# Fifteen-Odd Ångströms of Choices? Reading a Three-Helix Minibinder, Mutation by MutationThe target is an unannotated protein from a Planctomycetaceae bacterium, and the sequence shown may be one domain of it.

Target sequence: MGTIIEPGASILKDWVLKAKEYAPIIYDPNIRSSVIPDRSRYQEVVKNWVALSNVVKASEDDLAWLYPDTDPLEIARSWVSLGVELVVITKGENGIVGVTENQEVSIPGVQVDVIDTVGAGDTVGAVLVEALVEFGLEKLTSELLSHTLHRAVLAAAITCSRLGANPPTKTELL

Starting binder, a 67-residue minibinder: SYRKNNTLILNDLEFILEHDPEIRDEMEKAIEDDGSDEDPRKLVPKVHEKILKRRREKREKILEENN

Backbone model:
């Protein structure tokens, strides 16, 4: 709630403006419309954080709620035009799409017996953070994009086949 | 785990700012215009490590609840 609720949001924004010179920023809007149902306010807040971010991850459902009349791919492309280097759209059982300035990579979903979808989005985020930490932003957004998205789809599928938010270990994905 | 680069995750920063008064105080000091460059360079790695710790603890708690 610090990204939405003052005064925490103002402190965080001012600090991130300085800190972004020293580390890449990853953002997930993670829409909670049941808590904050004002779409116009949500759109404004999300756009401001997207503009500060290097990598954005969003579910297709969150994008549909946030911009109900706009194709998720058009949203991702507009965010890339704001300076975002990678937008990752999660599509549930239908897989994942990564959008950069130079490429759009679509990875189909892995069929599993879905037990619990809790933690699937956090699992994708964790794979992206792992790649950023290990390889850096330039490689993630270019030569390693397809590989990373494949790992993310597999990790999310494994998480959905388990009770609770129980993501795979690094070894399980090898 | 091996880490080469710091990464800031805005969603985890939200939680840290709310629940870690020491980090909140350091963030507030770092945004003051007093001429100090010390806090952004020192605070970013510290915050990164707090984010990773939070994610690890969250994972361990879920495993305990699910067996």

Every structure and binding outcome below is a computer prediction, scored on model-generated interfaces, and nothing was measured in a lab.

## Lys58Tyr

The Lys58Tyr change is predicted to hurt binding, and by a large margin, so the parent sequence stays as it was. Lys58 sits on the binder's third helix, where it only grazes the target's Asp122. Tyrosine gives up a positive charge near that acidic residue, which may cost something, but so slight a contact doesn't explain so large a loss. The model places the new side chain without confidence.

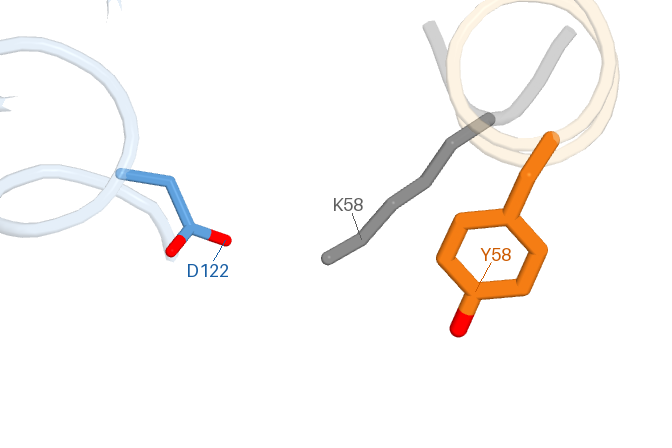
Close-up of Lys58Tyr laid onto the parent's pose, with the old side chain gray, the new one orange and the target's Asp122 blue. Here and below, any dashes link polar atoms that lie close in one sampled model; the text counts only contacts that most of the models share.

## Thr7Asp/Arg59Ala/Ile62Arg

Looking at Thr7Asp/Arg59Ala/Ile62Arg, the predicted binding verdict is unfavorable, and the parent sequence is kept. In the parent, Thr7, in the binder's first loop, rests on the target's Leu132. On helix 3, Arg59 uses its side chain to hydrogen-bond the backbone of Pro167 and also touches Thr169, while Ile62 lies against Ala165. None of the three replacements gets a reliable placement. Putting a charged aspartate beside a leucine is a plausible problem, but the three effects can't be separated.

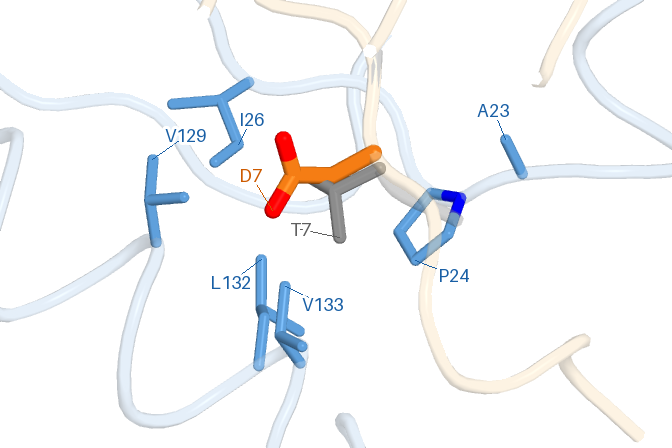
Close-up of Thr7Asp with the target's Ala23, Pro24, Ile26, Val129, Leu132 and Val133.

## Leu8Phe/Glu14Leu/Ile31His

Leu8Phe/Glu14Leu/Ile31His is predicted to leave the binder much less sticky toward the target, so none of it is carried forward. Leu8, in the loop, nestles among the target's Trp15, Ala23 and Ile25, and its backbone pairs with Pro24 and Ile26. Glu14, on helix 1, hydrogen-bonds the backbone of Met1 and Gly2 through its side chain. Ile31, on helix 2, contacts Asp14 and Trp15. The new contacts can't be read with confidence. One likely factor is the loss of glutamate's hydrogen bonds, which leucine's side chain can't make.

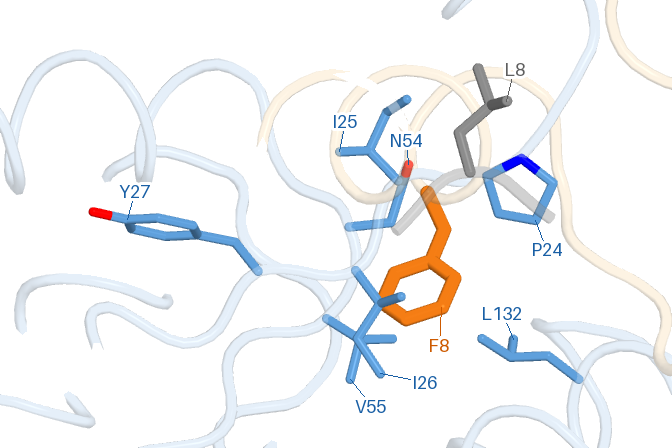
Close-up of Leu8Phe laid onto the parent's pose, with the target's Pro24, Ile25, Ile26, Tyr27, Asn54, Val55 and Leu132.

## Thr7Tyr/Leu17Gln/Arg41Tyr

If Thr7Tyr/Leu17Gln/Arg41Tyr is applied to the binder, predicted binding will go down sharply, and the parent sequence remains in place. Thr7 touches Leu132, Leu17 on helix 1 covers Gly8 and Leu12, and Arg41 on helix 3 lies against Tyr22. The model offers no dependable position for any newcomer. Glutamine brings polarity to a spot where leucine met leucine, which may contribute, though the trio was tested only as a set.

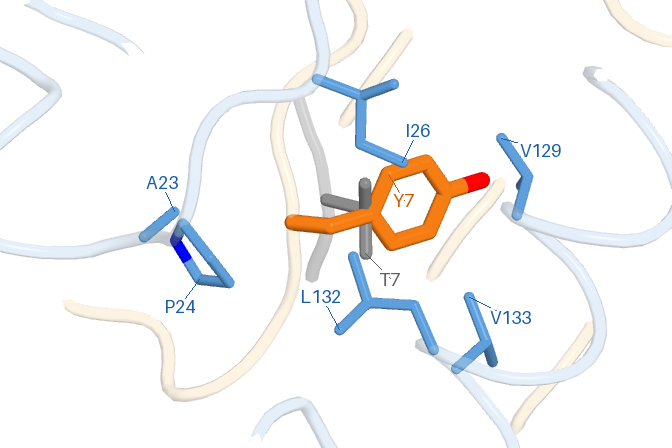
Close-up of Thr7Tyr with the target's Ala23, Pro24, Ile26, Val129, Leu132 and Val133.

## Ile31Val

The binder carrying Ile31Val is predicted to outperform the parent sequence in binding the target, and it becomes the new parent. On helix 2, valine keeps isoleucine's contacts with the target's Asp14 and Trp15. Elsewhere, the binder's Lys4 gains contact with Val133, while Arg59 lets go of Thr169. Perhaps the smaller side chain simply fits better here, since it stays hydrophobic; the contacts alone don't settle it.

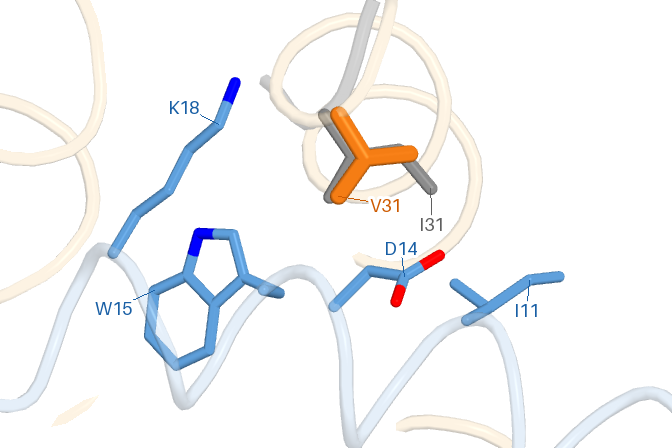
Close-up of Ile31Val with the target's Ile11, Asp14, Trp15 and Lys18.

## Thr7Val

The Thr7Val change is predicted to hurt binding, so Thr7 stays. Threonine touches the target's Leu132, and valine is about the same size but lacks the hydroxyl. A greasier side chain beside a leucine sounds reasonable, yet the model gives it no trustworthy placement, and the contacts don't explain the loss.

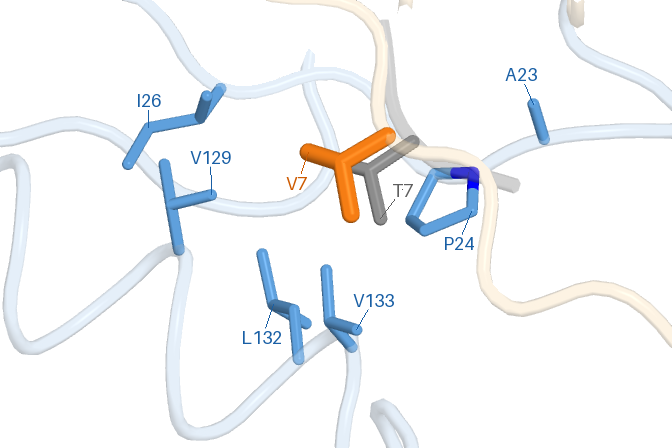
Close-up of Thr7Val with the target's Ala23, Pro24, Ile26, Val129, Leu132 and Val133.

## Val44Phe

Looking at Val44Phe, the predicted verdict is strongly unfavorable, and the parent sequence is unchanged. Val44, on helix 3, fits against the target's Trp15, Ala19 and Tyr22. Phenylalanine is also hydrophobic but much bulkier, so a lack of room is a fair guess. Its own contacts are too uncertain to confirm that.

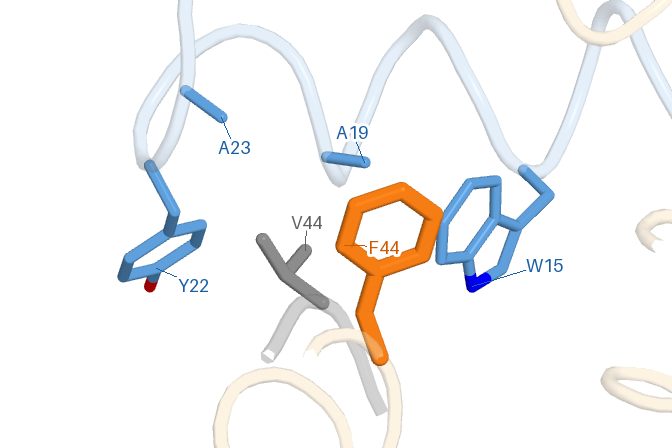
Close-up of Val44Phe laid onto the parent's pose, with the target's Trp15, Ala19, Tyr22 and Ala23.

## Met27Gln

Met27Gln is predicted to make the binder far less sticky toward the target, and methionine is retained. From helix 2, Met27 lies against the target's Trp15. Glutamine is similar in length but polar, and probably gives up favorable hydrophobic contact with that large aromatic ring. The model can't place it reliably.

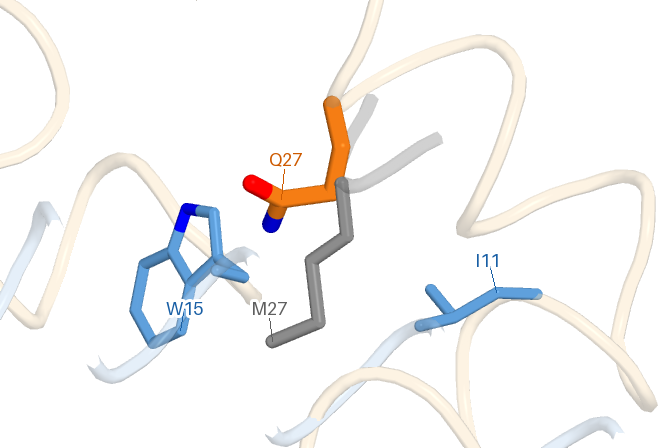
Close-up of Met27Gln laid onto the parent's pose, with the target's Ile11 and Trp15.

## Asn5His/Thr7Val/Leu10Ile

If Asn5His/Thr7Val/Leu10Ile is applied to the binder, predicted binding will go up, and all three mutations enter the parent sequence. In the loop, His5 keeps its backbone pairing with Val133 and loses Asn5's side-chain hydrogen bond to the backbone of Leu132, but now also reaches Phe135 and Gly136. Val7 touches Val133 as well as Leu132. Ile10, at the start of helix 1, keeps leucine's contacts with Val16, Ile25, Tyr27 and Trp49. Glu14 loses its hold on Met1 and Gly2. The wider loop contact may outweigh that loss. Thr7Val fell short alone, so its partners or the combination matter.

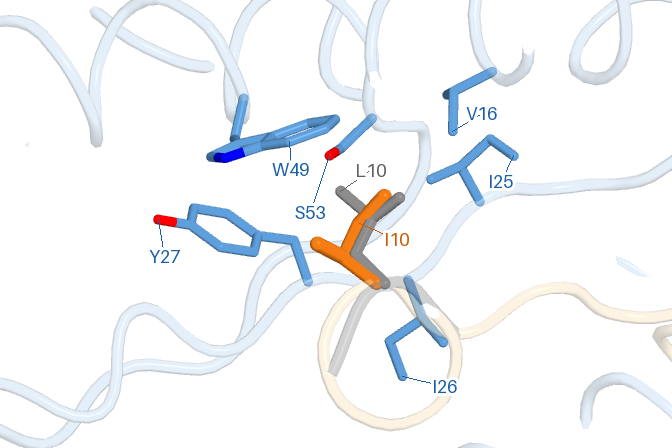
Close-up of Leu10Ile with the target's Val16, Ile25, Ile26, Tyr27, Trp49 and Ser53.

## His5Lys/Ile10Tyr/Leu17Ile

The binder carrying His5Lys/Ile10Tyr/Leu17Ile is predicted to underperform the parent sequence by a wide margin, so all three are dropped. His5 contacts Val133, Phe135 and Gly136; Ile10 sits among Val16, Ile25, Tyr27 and Trp49; Leu17 only skims Leu12. No new side chain is confidently placed. Tyrosine's extra bulk and polarity may suit Ile10's hydrophobic surroundings poorly, but the trio hides each share.

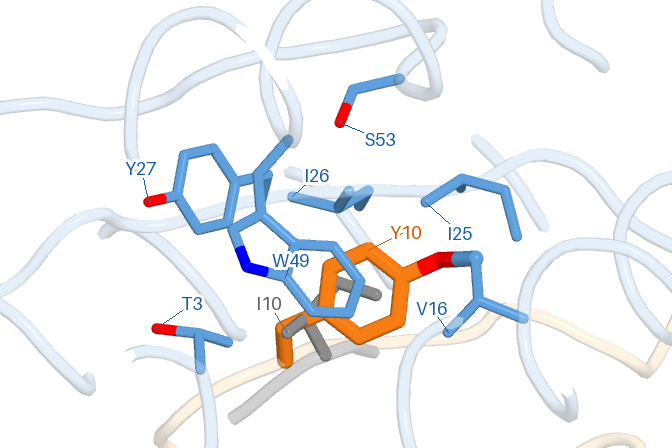
Close-up of Ile10Tyr with the target's Thr3, Val16, Ile25, Ile26, Tyr27, Trp49 and Ser53.

## Leu8Phe/Met27Ala/Glu28Met

The Leu8Phe/Met27Ala/Glu28Met change is predicted to hurt binding badly, and the parent sequence stands. Leu8 fills its place by Trp15, Ala23 and Ile25, Met27 covers Leu12 and Trp15, and Glu28, also on helix 2, touches Ile11. The replacements' positions are unclear. Alanine is much smaller than methionine and probably leaves part of that hydrophobic surface uncovered, though the loss can't be pinned on it.

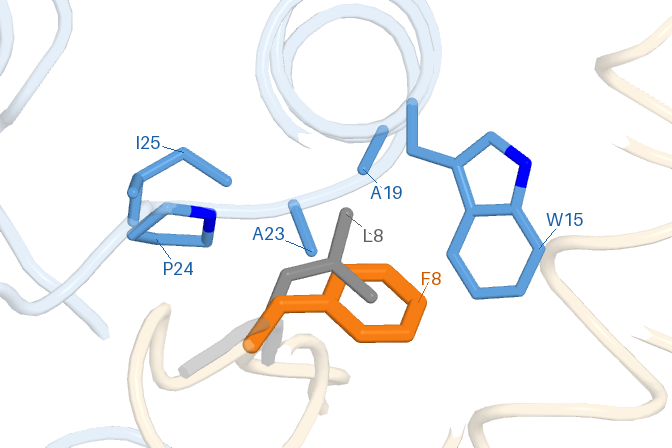
Close-up of Leu8Phe with the target's Trp15, Ala19, Ala23, Pro24 and Ile25.

## Pro40Val

Looking at Pro40Val, the predicted verdict is favorable, and valine joins the parent sequence. Pro40, on helix 3, touches only the target's Tyr22. Val40 keeps that contact and adds Trp15, Lys18 and Ala19. This broader hydrophobic contact is the likely reason for the gain.

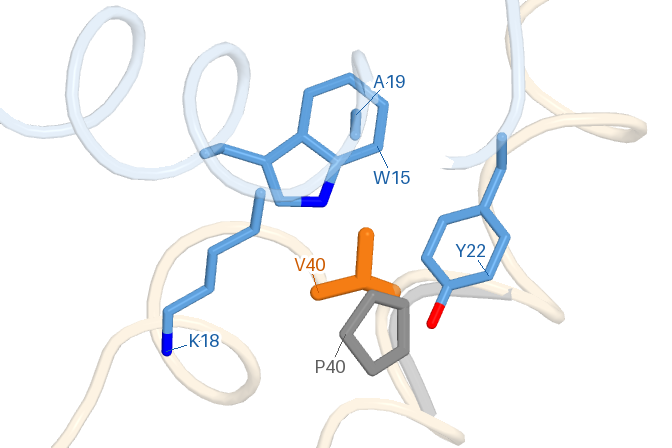
Close-up of Pro40Val with the target's Trp15, Lys18, Ala19 and Tyr22.

## Asn11Gln

Asn11Gln is predicted to render the binder no more or less sticky toward the target, and asparagine is kept. On helix 1, either side chain hydrogen-bonds the backbone of Asp28 and rests against that residue. Both carry the same amide group, which probably explains the tie.

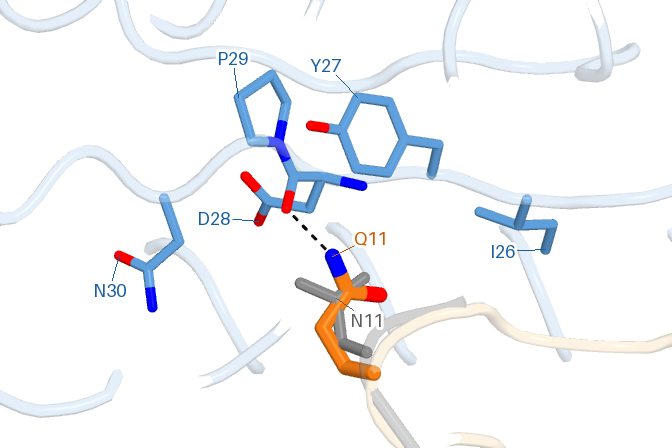
Close-up of Asn11Gln with the target's Ile26, Tyr27, Asp28, Pro29 and Asn30.

## Ile62Glu

If Ile62Glu is applied to the binder, predicted binding will stay about flat, and isoleucine remains. In this parent, position 62 on helix 3 has no steady contact with the target, before or after the mutation. With little to gain or lose there, even a new negative charge seems to matter little.

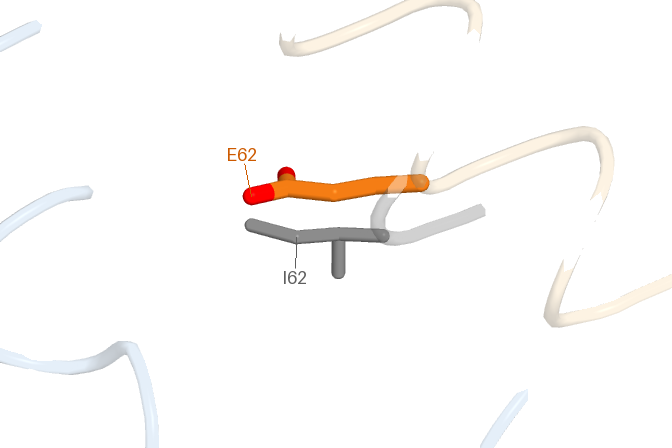
Close-up of Ile62Glu, with no target residue near enough to be drawn.

## Ile9Ser

The binder carrying Ile9Ser is predicted to roughly match the parent sequence in binding the target, so isoleucine stays. Ile9, in the loop, contacts Ile26 and Val129, whereas the small, polar serine only just meets Ile26. Elsewhere, His5's side chain gains a hydrogen bond to the backbone of Gly136, Arg55 reaches Val129 and Ile62 meets Asn166. These gains may offset the lost contact.

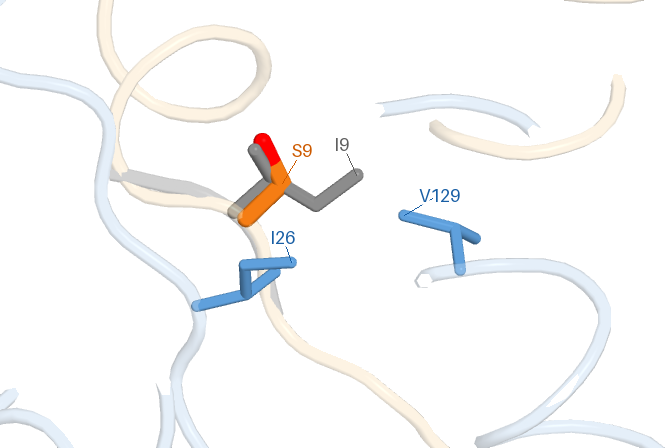
Close-up of Ile9Ser with the target's Ile26 and Val129.

## The final design

The best design carries Asn5His, Thr7Val, Leu10Ile, Ile31Val and Pro40Val, and is predicted to bind far better than the starting binder.

Final binder: SYRKHNVLIINDLEFILEHDPEIRDEMEKAVEDDGSDEDVRKLVPKVHEKILKRRREKREKILEENN

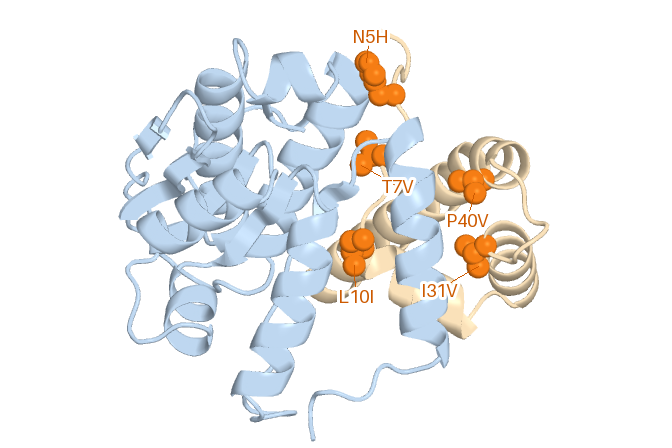
The whole final complex, with the target pale blue, the binder pale orange and the side chains that differ from the start as orange spheres.

## What this target wants from a binder

The predictions favor a hydrophobic surface built around the target's Trp15. Met27, Val31, Val40 and Val44 all meet it, from helices 2 and 3. Position 27 wants a long, nonpolar side chain: glutamine failed alone, and alanine failed in company. Valine is favored at 31 and 40, and at 44 it should not give way to phenylalanine.

The first loop runs along the target's strand and the segment near Val133. Leucine is the safer choice at 8, since phenylalanine appeared only in losing sets. Histidine at 5, valine at 7 and isoleucine at 10 are favored together, but valine at 7 did not help alone. Position 11 wants an amide that can reach the backbone of Asp28, and asparagine or glutamine will do.

Positions 9 and 62 look tolerant in the later parent. Lys58 is best left alone, even though its contacts don't say why. Above all, avoid adding bulk or polarity where a snug hydrophobic side chain already meets the target's helix.